User: The target is the toxin RelE1 from Pseudomonadota: MPRLIWSPAALWDVERLYRFLADKNPDAARRAAKSIREGMNILRDQPGAGRPVEDMEPEFREWFITFGDSGYVSLYRFDGETAVVLAVRHQREAGY

The starting binder is a nanobody: AVQLQASGGGFVQPGGSLRLSCAASGFTDSIPAIGWFRQAPGKEREFVSAISVASGRAYYADSVKGRFTISRDNSKNTVYLQMNSLRAEDTATYYCAAQEVFTPDVEEEYDYWGQGTQVTVSS

In silico complex, binder last:
């Protein structure tokens, strides 16, 4: 079963995203963080589910996580055994 | 195997202080946070405090802000909860827990749980 590992940068991103919502809507912040984790856990079973990233090497993929009317995009790398989450952003944020 | 060992509980009078410790071992990957939850008899387990490994930032439930302080030592293997100005309503079993993804006050997102330590505040 492929391993899913969170890089320090990705963990920092989830905390940043949580804090952004928590100031205005603590319940939404909690649901968003849960959705990100649950959405990424799908990659433990389906590490190839993400889409390729146009200007990156083939092992890099993006995975979209729906949340309300919007969502989050994660960048991860999969080498055939391990998926490493590299970054997480809101879909309306500029790149990585 | 992953182990979390909570200690430092005891009996104290109202207004007193206790310091809880959570020693973590057996982790092979980074863990993003260690937190404290508590459960009083007949109540649901509730969030108390958490500290992020990534940012070093502390998070507190409103009921304990200003009275409790969470900290982590330089080794990143032990987290402390300094509990001051204790009240009878702080009486509970205190559990430390660890999570892989940072969601400080969401109990369901903590993957590893310690056995708990009893804190009793009684006049």
């Amino acid at each position: 079963m492929p391993r899913l590992i969170w890089s320090p940068a990705a963990l920092w991103d989830v905390e940043r995203l949580y804090r952004f919502l928590a100031d205005k809507n603590p319940d939404a912040a909690r649901r968003a963080a849960k959705s990100i984790r649950e959405g990424m856990n799908i990659l433990r079973d389906q590490p190839g589910a993400g889409r390729p990233v146009e200007d990156m090497e083939p092992e890099f993929r993006e995975w979209f996580i729906t949340f309300g009317d919007s969502g989050y995009v994660s960048l991860y790398r999969f080498d055939g055994e391990t998926a490493v989450v590299l970054a997480v952003r809101h879909q309306r944020e500029a790149g990585y | 195997a992953v182990q979390l060992q909570a200690s430092g509980g005891g009996f104290v009078q109202p207004g007193g202080s206790l310091r809880l410790s959570c020693a973590a071992s057996g982790f092979t990957d980074s863990i993003p946070a260690i937190g404290w939850f508590r459960q009083a008899p007949g109540k649901e387990r509730e969030f108390v405090s958490a500290i992020s490994v990534a940012s070093g930032r502390a998070y507190y439930a409103d009921s304990v802000k200003g009275r409790f302080t969470i900290s982590r030592d330089n080794s990143k293997n032990t987290v402390y909860l300094q509990m001051n100005s204790l009240r009878a309503e702080d009486t509970a079993t205190y559990y430390c827990a660890a999570q892989e993804v940072f969601t400080p006050d969401v109990e369901e997102e903590y993957d590893y749980w310690g056995q708990g330590t009893q804190v009793t505040v009684s006049s």

Where does it sit?

Reply: On a mostly helical face of RelE1. All structures and binding effects here are computed predictions, not measurements. Numbering runs sequentially along each chain, without an antibody scheme.

In the binder's CDR1, Pro32 rests on target Leu11. In CDR2, Ser52, Ser55 and Tyr59 hydrogen-bond to target Glu15. CDR3 lies across the helices, pairing its Glu100 with target Arg44, its Asp105 with target Arg30, and its Glu109 and Asp111 with target Arg37. This design is the reference until another improves on it.

User: Would V101Q+D105M bind more weakly than the reference, or more strongly?

Reply: More weakly, the prediction says. Binder Val101 nestles against target Trp6, Val14 and Arg37, while binder Asp105 forms a salt bridge with target Arg30. The variant has no reliable pose. Added polarity in a greasy spot or the lost charge could be responsible.

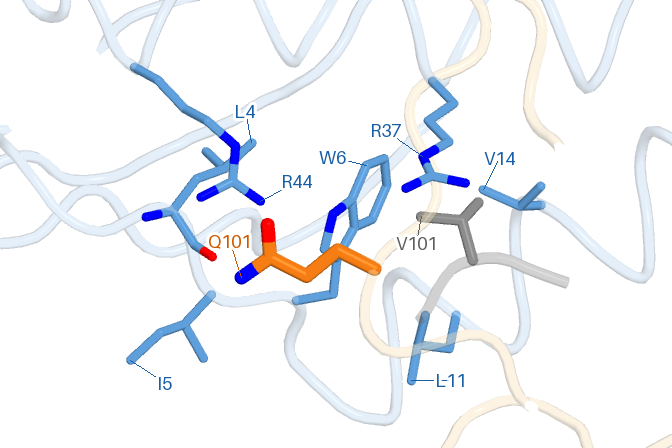
V101Q laid onto the reference pose near target Trp6, Val14 and Arg37, with the old side chain gray, the new one orange and target residues blue. These views use one predicted model apiece and draw its polar contacts as dashes; the description keeps to bonds found in a majority of the models.

User: Is Y59F worth pursuing for binding?

Reply: No, it is predicted to bind worse. Phenylalanine keeps the ring of binder Tyr59 but lacks the hydroxyl that bonds to target Glu15. No dependable pose emerges, so it is only an inference that this reference relies on that bond.

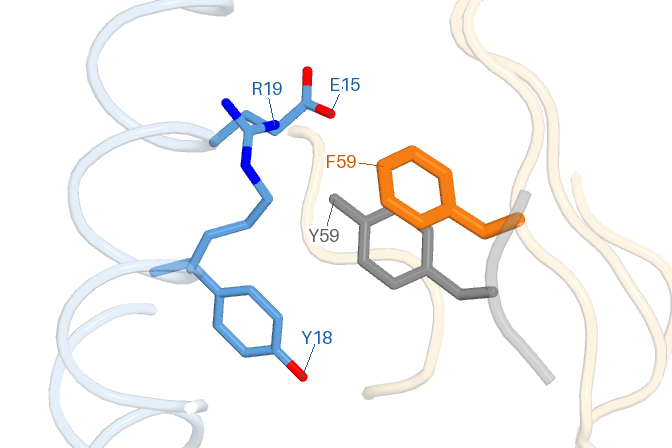
Y59F beside target Glu15, Tyr18 and Arg19.

User: Does S55Y make this a weaker binder?

Reply: Yes, weaker by prediction. Binder Ser55 offers target Glu15 a hydroxyl close to the backbone. Tyrosine carries its hydroxyl much farther out and may not fit, though the new contacts are uncertain.

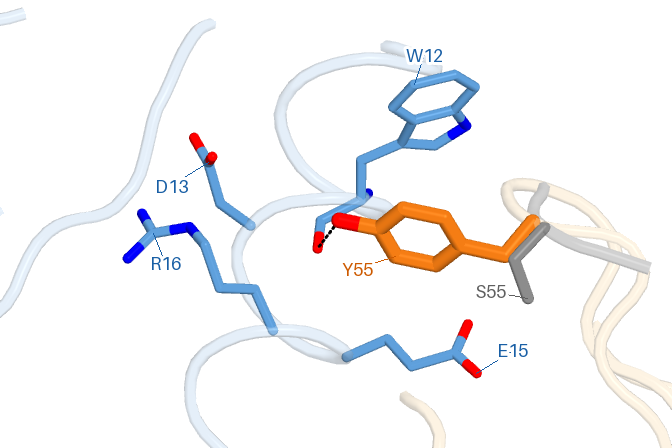
S55Y with target Trp12, Glu15 and Arg16.

User: Up, down or flat: how does D29W affect binding?

Reply: Flat, as computed. Binder Asp29 only grazes target Arg3 and Ile5, and tryptophan finds no lasting contact. Elsewhere, binder Glu109 loses both its packing against target Lys34 and its proximity to the like-charged target Glu38. A large side chain apparently adds little without a surface to settle on, and the reference stays.

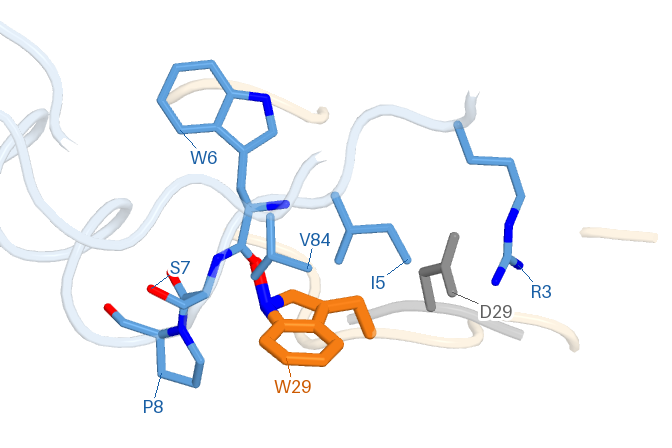
D29W near target Arg3, Ile5 and Trp6.

User: Would V101F+D105W bind more weakly or more strongly?

Reply: More weakly is the expectation, and its placement is unresolved. Phenylalanine may crowd the space binder Val101 occupies by target Trp6 and Val14, while tryptophan cannot replace the salt bridge to target Arg30. The two effects cannot be separated here.

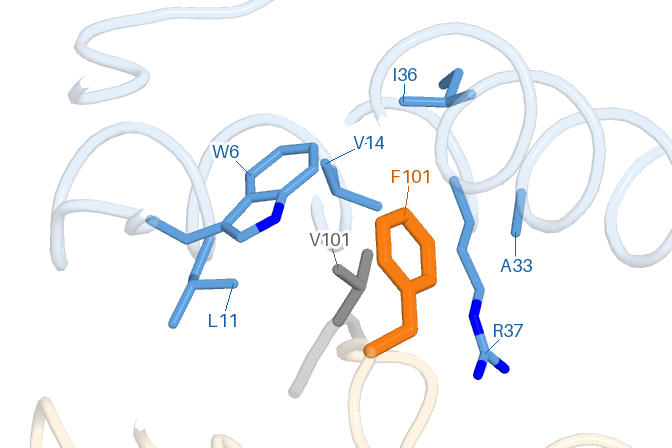
V101F among target Trp6, Val14 and Arg37.

User: Is Y59L worth pursuing?

Reply: No, modelled binding is worse, with no trustworthy pose. Leucine cannot hydrogen-bond to target Glu15 as binder Tyr59 does, and a purely hydrophobic side chain seems a poor match for this charged edge of the site.

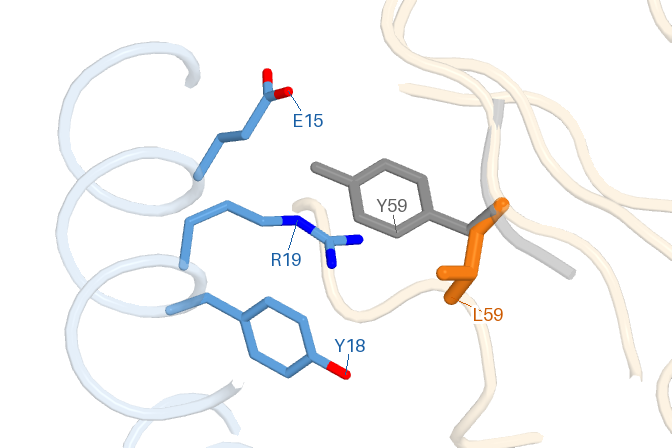
Y59L beside target Glu15, Tyr18 and Arg19.

User: Does S52K weaken the binder?

Reply: Yes, it is predicted to. Lysine might seem a natural partner for target Glu15, but binder Ser52 already reaches that carboxylate with a very short side chain. The variant cannot be placed reliably; perhaps lysine is too long for the gap.

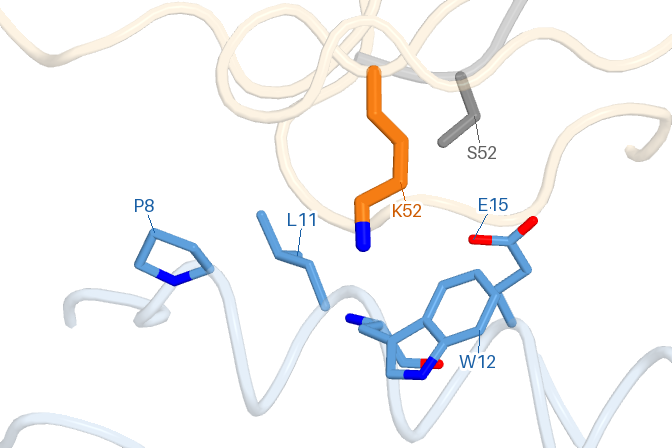
S52K with target Leu11, Trp12 and Glu15.

User: Up, down or flat for T103I+E109R?

Reply: Down, in the prediction. Binder Thr103 touches target Ala33, and binder Glu109 lies against target Lys34 while pairing with target Arg37. The new arrangement is unclear. Arginine could be repelled by those positive neighbours, but the isoleucine may also contribute.

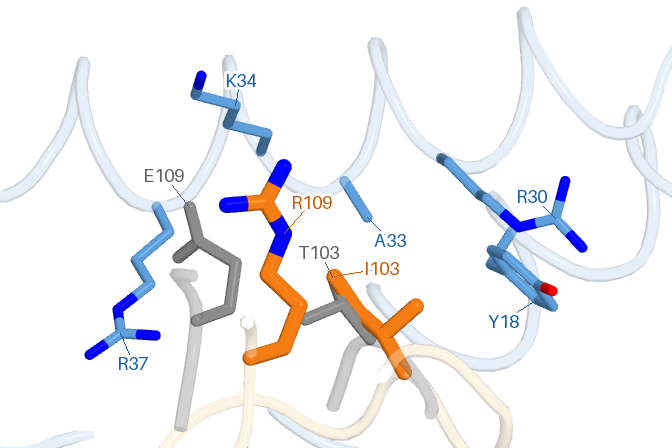
T103I and E109R near target Ala33, Lys34 and Arg37.

User: Would V101R bind more weakly than the reference, or more strongly?

Reply: More weakly, as modelled, and without a settled pose. The substitution replaces compact, hydrophobic binder Val101 with a long, charged residue. That probably suits neither the nonpolar surface of target Trp6 and Val14 nor the positive charge of target Arg37.

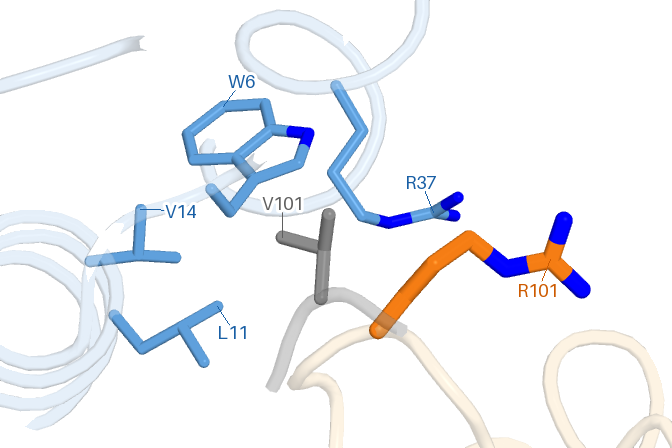
V101R among target Trp6, Leu11, Val14 and Arg37.

User: Is S52Y worth pursuing for binding?

Reply: No, it is expected to bind worse. The bond from binder Ser52 to target Glu15 has no clear replacement, since the pose is uncertain. Lysine and tyrosine differ chemically but are both large, which suggests limited room here.

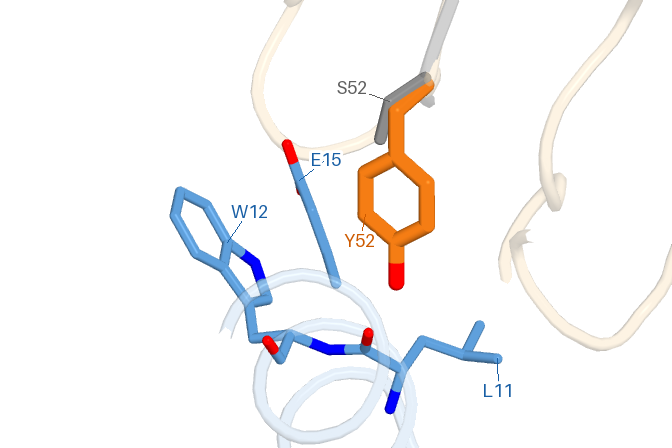
S52Y with target Leu11, Trp12 and Glu15.

User: Does S55R+D105S make a weaker binder?

Reply: Yes, computed binding is weaker. The binder gives up the Ser55 hydroxyl facing target Glu15 and the Asp105 charge facing target Arg30. Either loss could matter, and there is no credible pose to show whether arginine finds a partner.

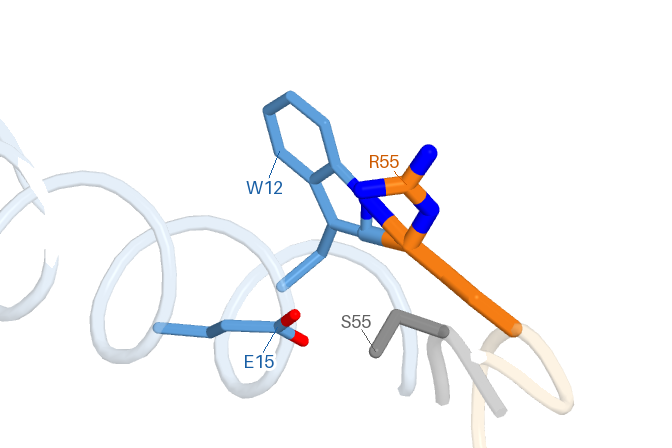
S55R beside target Trp12 and Glu15.

User: Up, down or flat: what does Y59N do to binding?

Reply: Down, by prediction. Asparagine is polar but much shorter than binder Tyr59, so it may fail to reach target Glu15. Its position is unresolved, but polarity alone does not seem sufficient.

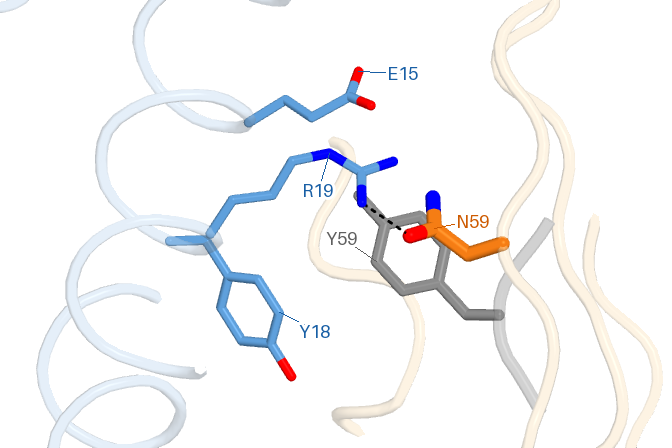
Y59N near target Glu15, Tyr18 and Arg19.

User: Would P32F bind more weakly or more strongly?

Reply: Far more strongly, according to the prediction, and this design becomes the reference. Binder Pro32 touches only target Leu11, whereas Phe32 spreads across target Trp6, Leu11 and Val14. The broad ring probably covers this hydrophobic patch more fully, shielding it from water.

The neighbours adjust too. Binder Val101 leaves target Trp6 and Val14 and gains target Ala33. Binder Ala54 meets target Trp12, and binder Phe102 meets target Tyr18, while binder Asp105 loses its packing against target Arg30.

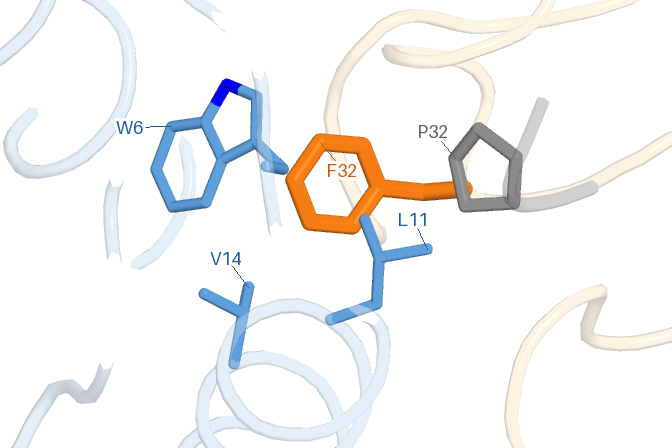
P32F with target Trp6, Leu11 and Val14.

User: Is T103F worth pursuing on this reference?

Reply: No, predicted binding is far worse. Binder Thr103 now sits against target Tyr18 and Arg30, and with phenylalanine there is no convincing pose. The space between those helical residues may be too tight for a ring.

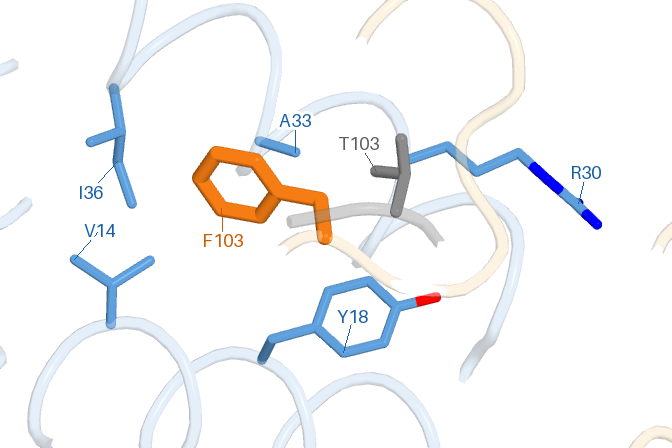
T103F among target Tyr18, Arg30 and Ala33.

User: Does F102L weaken binding?

Reply: Yes, greatly, as modelled. Leucine still contacts target Glu15 and Tyr18, as binder Phe102 does, though binder Thr103 loses touch with that tyrosine. So small a contact change does not fully explain the drop. A flat aromatic face may support the loop better than a branched side chain.

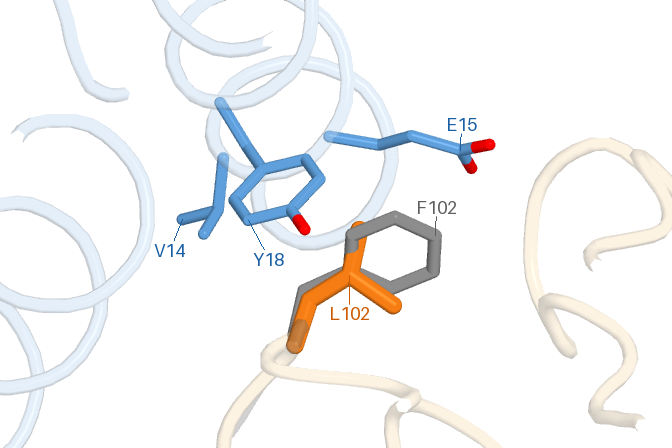
F102L beside target Val14, Glu15 and Tyr18.

User: Up, down or flat for S30N?

Reply: Up, in the prediction, so S30N joins P32F in the reference. Binder Ser30 merely brushes the target strand from Leu4 to Trp6. Asparagine hydrogen-bonds to the backbone of target Leu4 and Trp6 and also leans against Trp6. Its amide can both donate and accept hydrogen bonds, which likely suits an exposed strand edge.

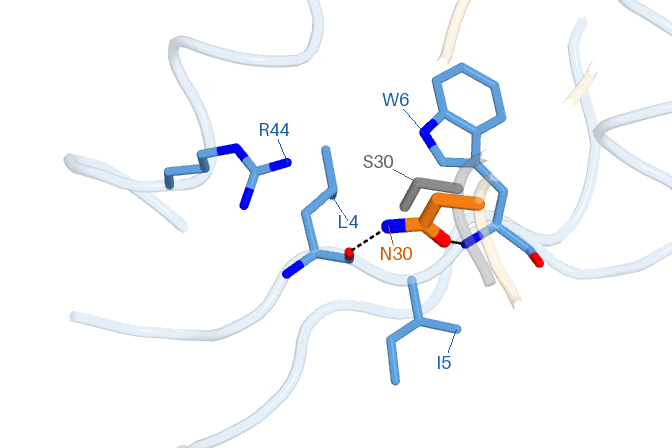
S30N alongside target Leu4, Ile5 and Trp6.

User: Would I34M+Y59K bind more weakly than the reference, or more strongly?

Reply: More strongly, as computed, and both substitutions are carried forward. Binder position 34 has no stable target contact before or after, and binder Lys59 gives up the tyrosine's bond to target Glu15 without finding a lasting partner. The gains lie elsewhere: binder Ser55 adds a backbone hydrogen bond to target Glu15, and binder Glu109 gains packing and a salt bridge with target Lys34.

The benefit may be indirect, through loop positioning, and neither substitution can take the credit alone. The Tyr59 bond is evidently dispensable in this setting.

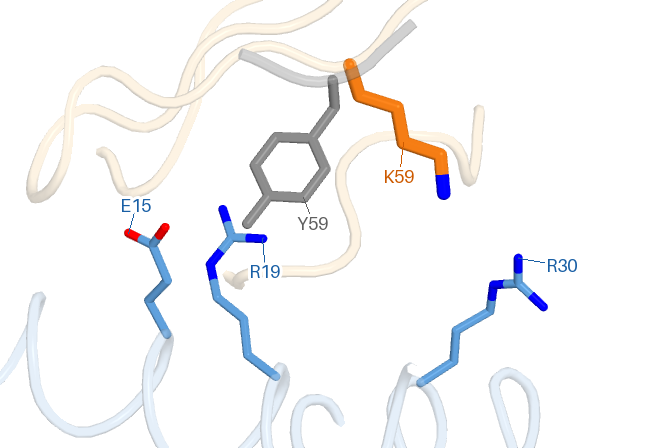
Y59K with target Glu15, Arg19 and Arg30.

User: Is E109Y worth pursuing for binding?

Reply: No, it is expected to bind far worse. Tyrosine still lies against target Lys34 but cannot keep the salt bridge of binder Glu109, and binder Phe27 also loses contact with target Ile5. Negative charge seems to matter here, consistent with the earlier design containing E109R.

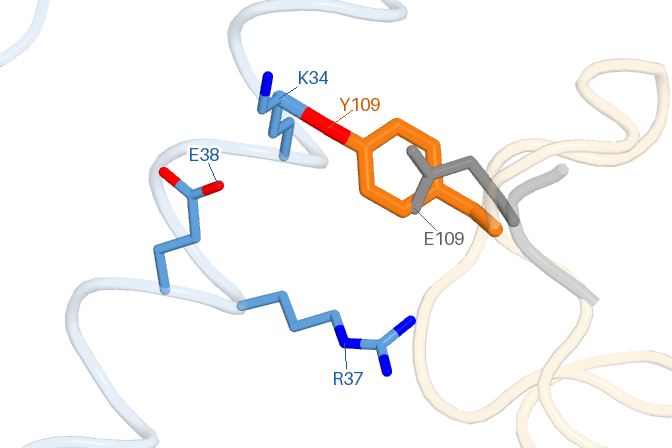
E109Y near target Lys34, Arg37 and Glu38.

User: Does E100D make this a weaker binder?

Reply: Yes, much weaker by prediction. Binder Glu100 pairs with target Arg44, whereas the shorter aspartate pairs with target Arg37, and binder Asp111 loses its own bridge to that arginine. Binder Phe27 also leaves target Ile5. A new salt bridge from binder Asp29 to target Arg3 and contact between binder Val101 and target Lys34 do not compensate. Reach appears to matter as well as charge.

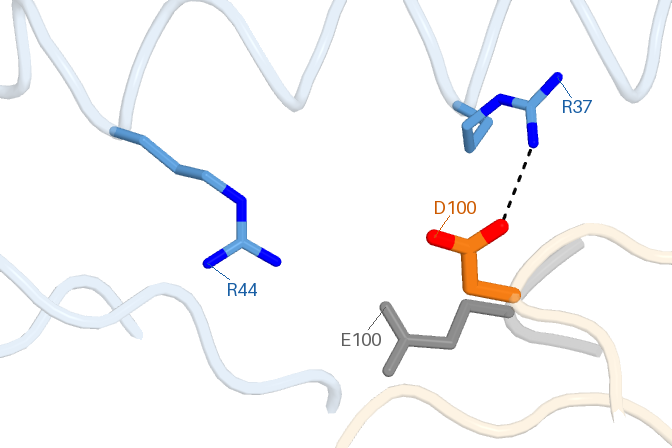
E100D with target Arg37 and Arg44.

User: Which design is best overall?

Reply: S30N+P32F+I34M+Y59K, which is predicted to bind far better than the start and has a confidently modelled interface.

Its sequence is: AVQLQASGGGFVQPGGSLRLSCAASGFTDNIFAMGWFRQAPGKEREFVSAISVASGRAKYADSVKGRFTISRDNSKNTVYLQMNSLRAEDTATYYCAAQEVFTPDVEEEYDYWGQGTQVTVSS

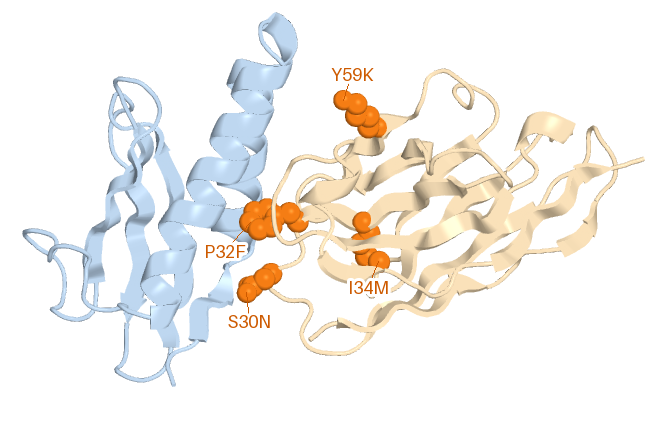
The whole final complex, with the target pale blue, the binder pale orange and side chains that differ from the start as orange spheres.

User: What does this target want from a binder?

Reply: In CDR1, the predictions favor phenylalanine at binder position 32, covering target Trp6, Leu11 and Val14, and asparagine at binder position 30, bonding to the target's strand backbone. In CDR2, they favor small hydroxyl side chains at binder positions 52 and 55, facing target Glu15. Binder Met34 and Lys59 are supported only as a pair.

In CDR3, they favor compact Val101 and Thr103 around aromatic Phe102, with acidic residues meeting the target's basic ones: binder Glu100 with target Arg44, binder Glu109 with target Lys34, binder Asp105 with target Arg30, and binder Asp111 with target Arg37. The case for the aspartates is less direct, since neither is substituted alone.

The predictions argue against bulk at binder positions 52, 55 and 103, arginine at 101, leucine at 102, removing the charge at 109 and shortening the acid at 100.